Nanobody variants against a Bacilli oligo-1,6-glucosidase

The nanobody covered a surface of oligo-1,6-glucosidase from Bacilli where beta strands and neighboring loops expose aromatic side chains. All structures and binding outcomes described here came from computational prediction, not measurement.

Target sequence: MPTDQNQVNVEKELASGKIFDYYQKLIKLRKNEKLISDGHIKMFLKDHPQVFAYERFLDNSDKKVLVFTNFYGKECQAKLPKEYVNKNYQVLISNYEHNSNQFKQEIILKPYEVLAVVI

Starting nanobody: QVQLQESGGGLVQAGGSLRLSCAASGSTFGIVQSGWYRQAPGKEREFVAAISIDDTKKYADSVKGRFTISRDNAKNTVYLQMNSLKPEDTAVYYCAVWQPGYYLGSYWGQGTQVTVSS

Backbone model:
């Protein structure tokens, strides 16, 4: 969504008394800041017509961040590379709520969804 | 934290060309993906084109072969070259970037009007 809309949504969460959830999101982002900002990038799902996906990683670390972006205003489904199937993950940030913490063979991305996770 | 400024819109005859620019300023560190969207009056916003940090590009079917997305990292600018314009390309064109170190990971410009007359 537009930049102003995203900024307003964060302010509404703070005003509604969800400050603990917001603080938890900031802590998760800070713990992974170097990986998110400085890590190497490997693109995957390059043949998918609607999705960009990439992995960030650091030398000498097993920790990885995966980011999925559905650029289309329509839900889509993408088959994950075998190496991610059945991996447990922790959501760092998304514009949708997520109740699952384990990858299956496919991922479903809602319209304009951005999903960043740690594995 | 990121400011996006679109330019290059205007009125053009069908079959003509325009080049849109989207300049990013502020905290541009970590931008991995950029794109263009458009919204015609009375219609939903739709995807036009996107480019990733490794120059992978994606296009909506309606513009493929006519539009080209590109970028200049030294200027923090993304371009949309629009050729063979049609009246149905008339819309406000929005630039977007994805910067997943920030709350929701996306920023949008204010838009630039493109009008294609028949």

Numbering is sequential along each chain, not an antibody scheme. Initially, binder Gln33, Phe47, Ala50 and Trp98 gathered around target Phe71, while much of CDR2, the second binding loop, covered target Phe52. Each variant was made from the best design so far, called the baseline.

With serine in place of Lys58 in CDR2, predicted affinity fell sharply. The lysine had lain against target Phe52 and hydrogen-bonded to the backbone of target Lys46 and His48. Serine is probably too short to do either, and the variant could not be placed reliably.

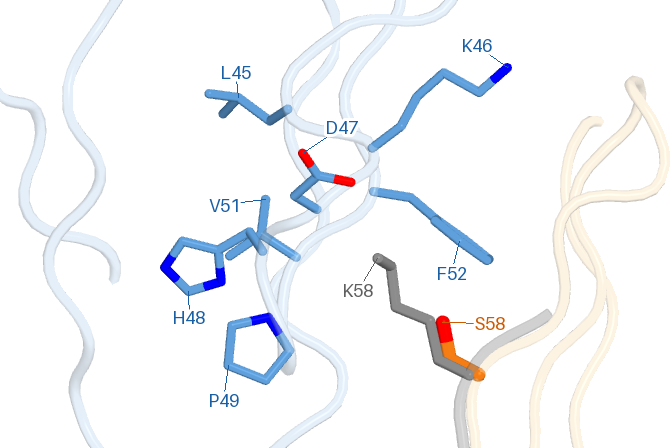
Serine (orange) in place of Lys58 (gray), overlaid on the earlier pose, with target Lys46, His48 and Phe52 in blue. Each close-up shows one of several predicted models, with close polar atoms joined by dashes; the description keeps to bonds found in a majority of the models.

Leucine in place of Pro100 in CDR3 was predicted to stabilize the complex. Proline had only grazed the surface, whereas leucine reached target Val67, Ile93, Val114 and Ala116, probably burying that hydrophobic patch. The binder shifted, losing the salt bridge from its Asp54 to target Lys46. This became the baseline.

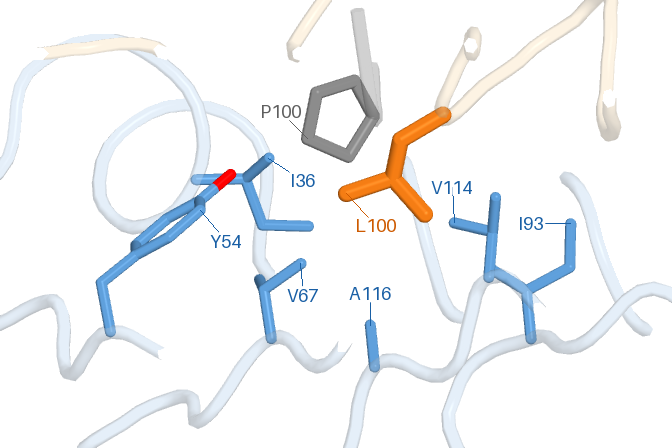
Leucine in place of Pro100, with target Val67, Ile93, Val114 and Ala116.

Arginine in place of Ser52 and aspartate in place of Ser106 made predicted binding much weaker. Ser52 had rested on target Phe52, and Ser106 had hydrogen-bonded to target Asp4 and Gln7. No dependable pose emerged; crowding by arginine or repulsion between the aspartates could be responsible.

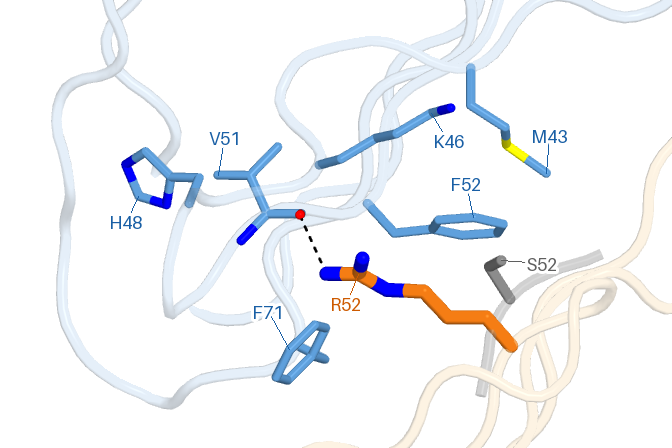
Arginine in place of Ser52, with target Met43, Lys46 and Phe52.

A variant with tyrosine in place of Lys58, tryptophan in place of Leu104 and arginine in place of Tyr107 was far less likely to bind, by the model. Its placement was uncertain. All the replaced residues had made contacts, including Leu104 with target Val8, Ile93 and Val114, so no single cause stood out.

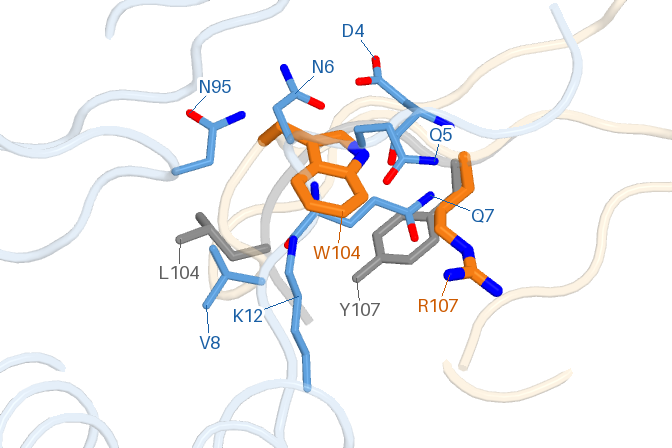
Tryptophan in place of Leu104 and arginine in place of Tyr107, overlaid on the earlier pose near target Gln7, Val8 and Asn95.

Glycine in place of Asp54 and alanine in place of Ser106 were together predicted to boost binding. Position 54 largely withdrew from target Met43, and position 106 lost its hydrogen bond to target Asp4 but kept its backbone bond to Gln7. The benefit may have been indirect, as binder Val32 regained target Tyr54 and binder Gly101 bonded to target Tyr22. Both mutations were carried forward.

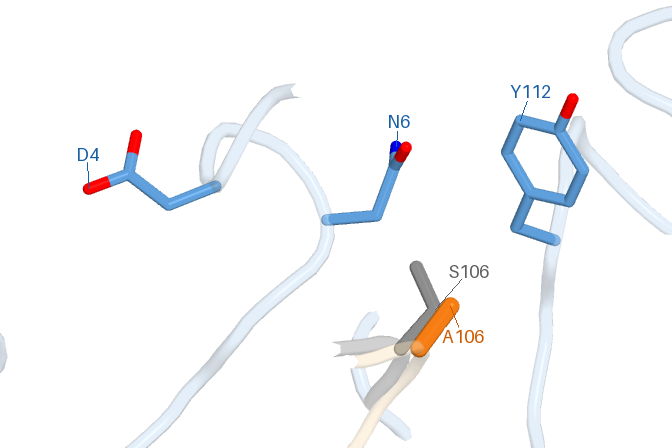
Alanine in place of Ser106, with target Asp4, Asn6 and Tyr112.

Phenylalanine in place of Gln33 in CDR1, with arginine in place of Gly105, was predicted to destabilize the complex greatly. The ring lay among the target's aromatics but gave up glutamine's hydrogen bond to target Thr69. Arginine found no lasting partner, and CDR3 lost contacts with target Val10, Tyr22 and Val114.

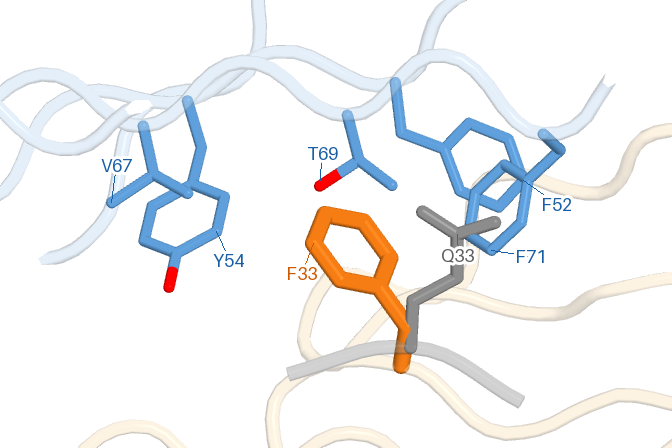
Phenylalanine in place of Gln33, with target Phe52, Tyr54, Thr69 and Phe71.

Combining phenylalanine in place of Gln33, proline in place of Tyr103 and arginine in place of Gly105 also lowered predicted affinity steeply. Proline met target Val8, whereas tyrosine had met Asn9. The bond to target Thr69 disappeared again, as did one between binder Arg45 and target Tyr112.

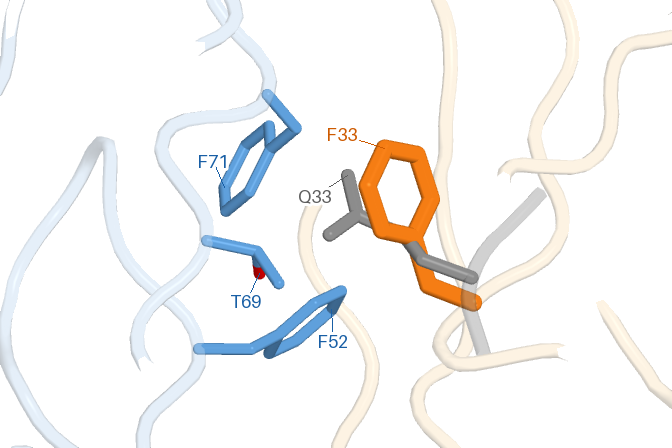
Phenylalanine in place of Gln33, with target Phe52, Thr69 and Phe71.

With proline in place of Val32, glycine in place of Ser52 and phenylalanine in place of Tyr103, predicted binding was weaker. These positions lost their packing on target Tyr54, Met43 and Asn9, respectively, and new contacts elsewhere apparently did not compensate.

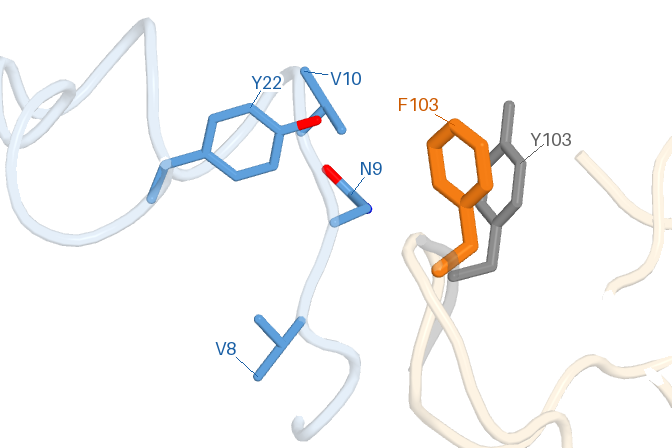
Phenylalanine in place of Tyr103, with target Val8, Asn9 and Val10.

Valine in place of Ile51 and asparagine in place of Gly101 were predicted to diminish binding. Position 51 stayed peripheral, but position 101 lost its backbone hydrogen bond to target Tyr22, and nearby CDR3 contacts went too. Glycine may permit a loop shape that asparagine disfavors.

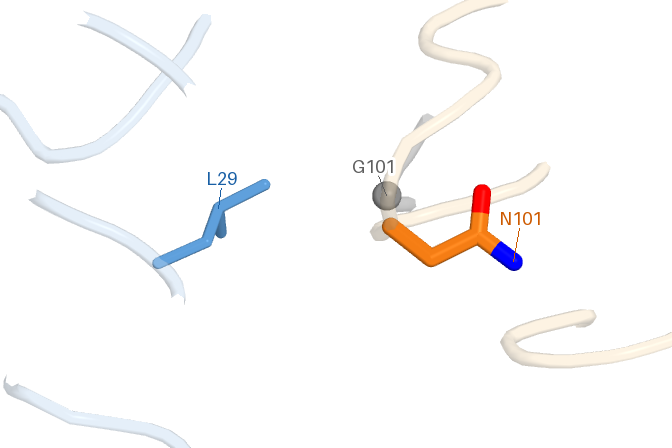
Asparagine in place of Gly101, with target Leu29.

Leucine in place of Ile51, asparagine in place of Gly54 and glutamate in place of Gly105 left the nanobody much less likely to bind, by the model. No credible pose resulted. The replaced residues had hardly touched the target, so their contacts did not explain this.

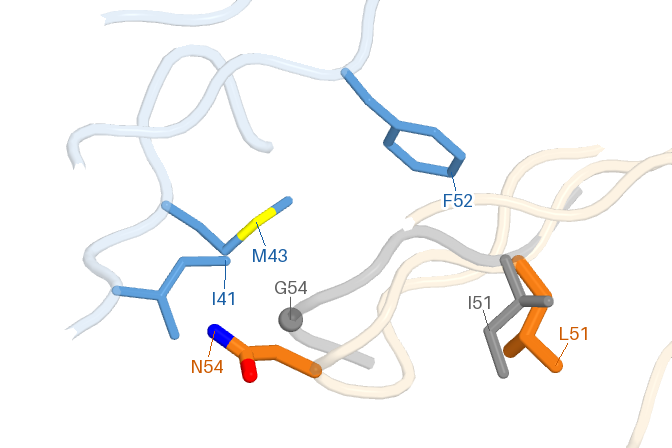
Asparagine in place of Gly54 and leucine in place of Ile51, with target Ile41, Met43 and Phe52.

With leucine in place of Ile53, lysine in place of Gln99 and arginine in place of Tyr103, predicted affinity fell. Leucine kept target Tyr54 but lost Ile41, suggesting that side-chain branching matters there. Neither new positive residue engaged the target consistently.

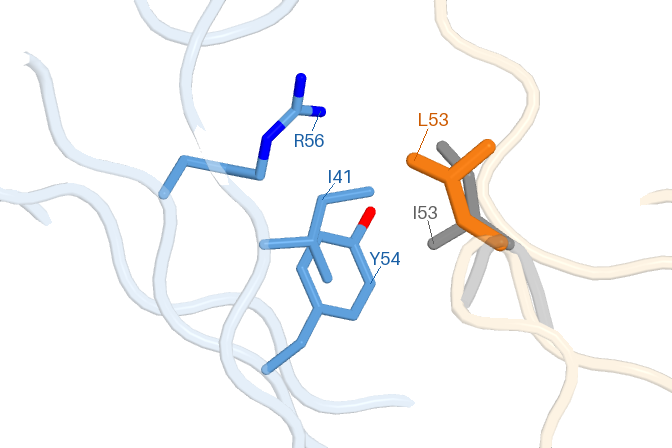
Leucine in place of Ile53, with target Ile41, Tyr54 and Arg56.

Threonine in place of Ser52, tyrosine in place of Trp98 and threonine in place of Tyr103 were predicted to destabilize the complex severely. Tyr98 gained a hydrogen bond to the backbone of target Asn70 but lacked tryptophan's contact with target Tyr112. Position 52 left target Met43 and Phe52 for Tyr54, and binder Gln33 and Ala50 left target Phe71, suggesting disrupted central packing.

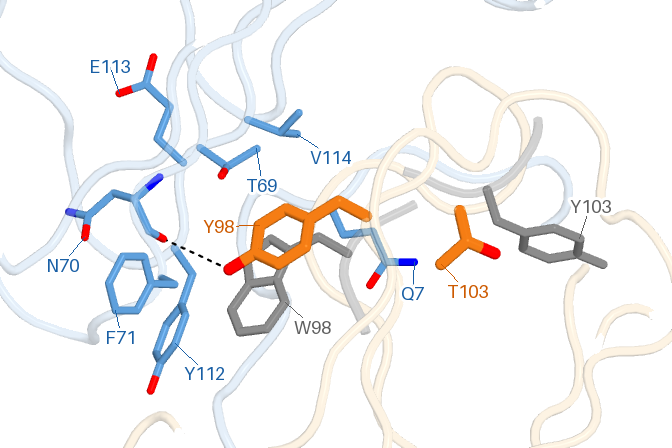
Tyrosine in place of Trp98 and threonine in place of Tyr103, with target Gln7, Asn70, Phe71 and Tyr112.

Leucine in place of Phe29 and histidine in place of Tyr107 left predicted affinity essentially unchanged. A glancing contact with target Ser37 and packing on target Gln7 were lost, apparently at little net cost. The baseline was retained.

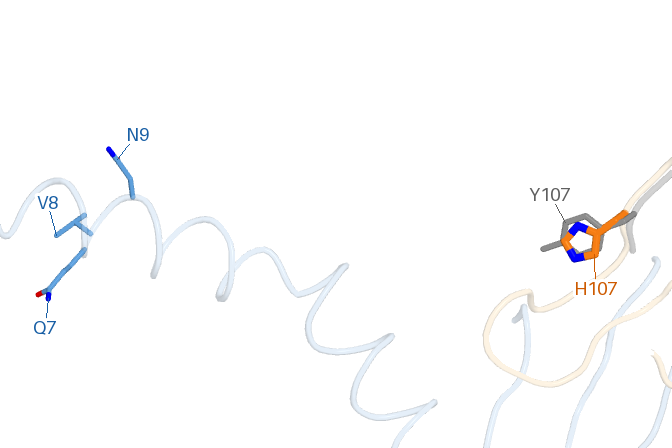
Histidine in place of Tyr107, with target Gln7, Val8 and Asn9.

With phenylalanine in place of Gln33, asparagine in place of Ile51 and glycine in place of Ala106, predicted affinity rose. The ring sat against target Phe52, Thr69 and Phe71, Asn51 remained peripheral, and Gly106 gave up the backbone bond to target Gln7. Broader CDR1 packing may have helped, since binder Phe29 reached target Glu33 and Ile36, and binder Val32 reached target Val67. All three mutations entered the baseline.

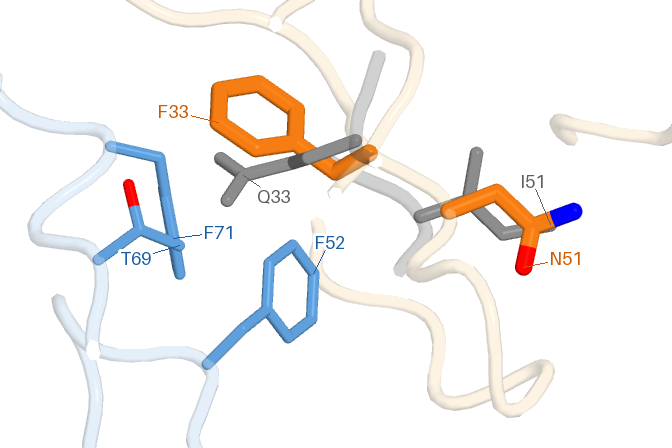
Phenylalanine in place of Gln33 and asparagine in place of Ile51, with target Phe52, Thr69 and Phe71.

Isoleucine in place of Asn51, proline in place of Tyr103 and arginine in place of Gly105 made predicted binding stronger, and were kept. Position 103 lost its hydrogen bond to target Gln7, but Arg105 now lay against that residue, and binder Leu104 gained target Val114. This variant differed from the earlier, much poorer one carrying Phe33, Pro103 and Arg105 only in having glycine rather than alanine at 106. Glycine's flexibility plausibly let the loop accommodate the other mutations.

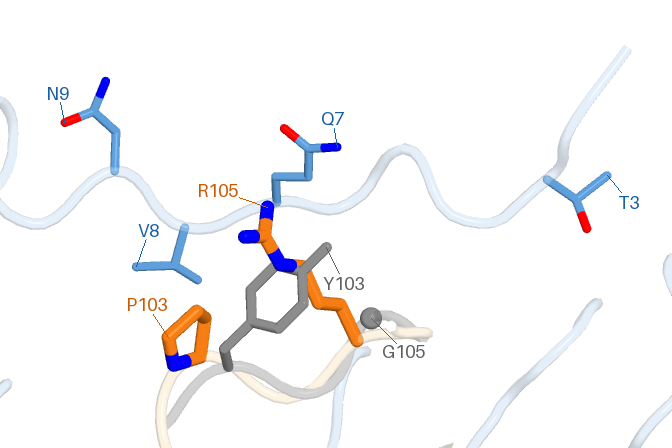
Proline in place of Tyr103 and arginine in place of Gly105, with target Gln7, Val8 and Asn9.

Leucine in place of Val32 and tyrosine in place of Arg105 were predicted to diminish binding. Leucine traded target Tyr54 and Val67 for Val114. Tyrosine left target Gln7 for the patch around Ile93 and hydrogen-bonded to the backbone of target Ser94. The new contacts apparently did not make up for the old.

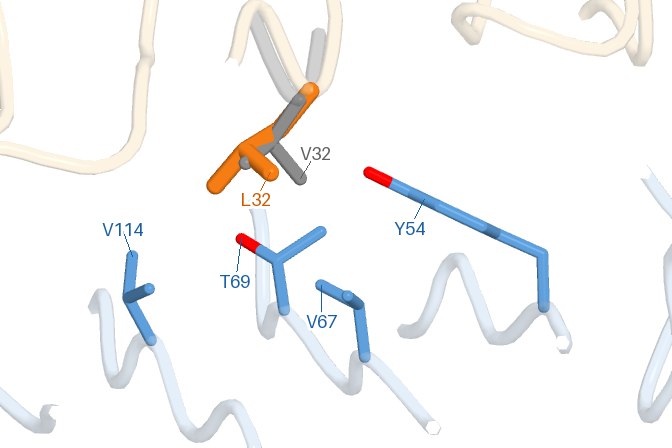
Leucine in place of Val32, with target Tyr54, Val67, Thr69 and Val114.

With tyrosine in place of Phe29, arginine in place of Gly54 and tyrosine in place of Arg105, predicted binding was far weaker. The binder shifted, and although Arg54 met target Met43, Tyr29 lost target Glu33 and Ile36, and Tyr105 had no stable partner. Binder Val32 and Ile53 also lost packing on the target's strands, which probably contributed.

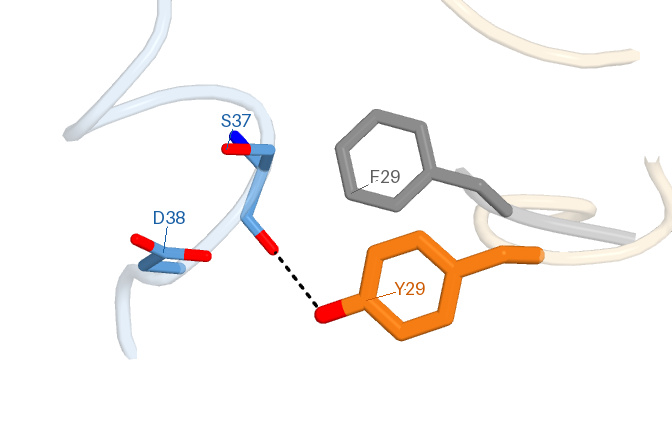
Tyrosine in place of Phe29 near target Ser37 and Asp38, with the earlier binder overlaid on the new pose.

The best design overall differed from the start by carrying Phe33, Gly54, Leu100, Pro103, Arg105 and Gly106. Its predicted binding was far stronger, and its interface was modelled with confidence.

Final nanobody: QVQLQESGGGLVQAGGSLRLSCAASGSTFGIVFSGWYRQAPGKEREFVAAISIGDTKKYADSVKGRFTISRDNAKNTVYLQMNSLKPEDTAVYYCAVWQLGYPLRGYWGQGTQVTVSS

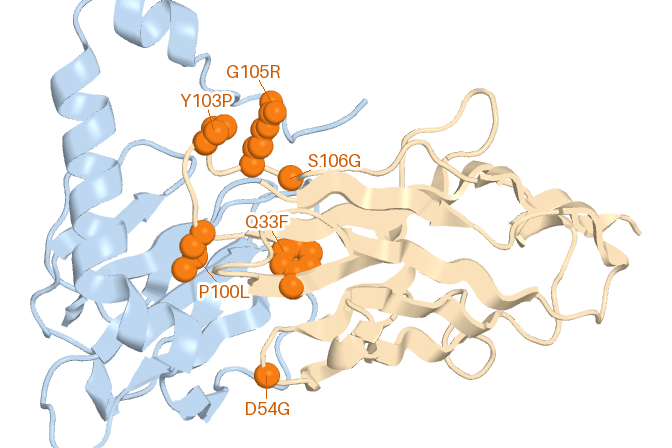
The final complex, with the target pale blue, the binder pale orange and side chains that differ from the start as orange spheres.

The predictions favored hydrophobic and aromatic cover over target Phe52, Tyr54, Phe71 and Tyr112, supplied by binder Val32, Phe33, Ile53 and Trp98 together with framework Tyr37 and Phe47. They also favored a long hydrogen-bond donor, binder Lys58, reaching the backbone of target Lys46 and His48. In CDR3, an aliphatic side chain at 100 gave the clearest isolated gain, and binder Leu100 and Leu104 together ended up covering target Ile36, Ile93, Val114 and Ala116. Aromatic residues met the helices, with binder Phe29 on target Ile36 and binder Tyr102 hydrogen-bonded to target Glu13 and Lys25.

The predictions disfavored shortening binder Lys58 to serine. Variants replacing binder Val32, Ser52, Ile53, Trp98, Gly101 or Leu104 also fared worse, though always alongside other mutations. The combination of binder Phe33, Pro103 and Arg105 was favored with glycine at 106 and strongly disfavored with alanine there, so those four residues are best kept together.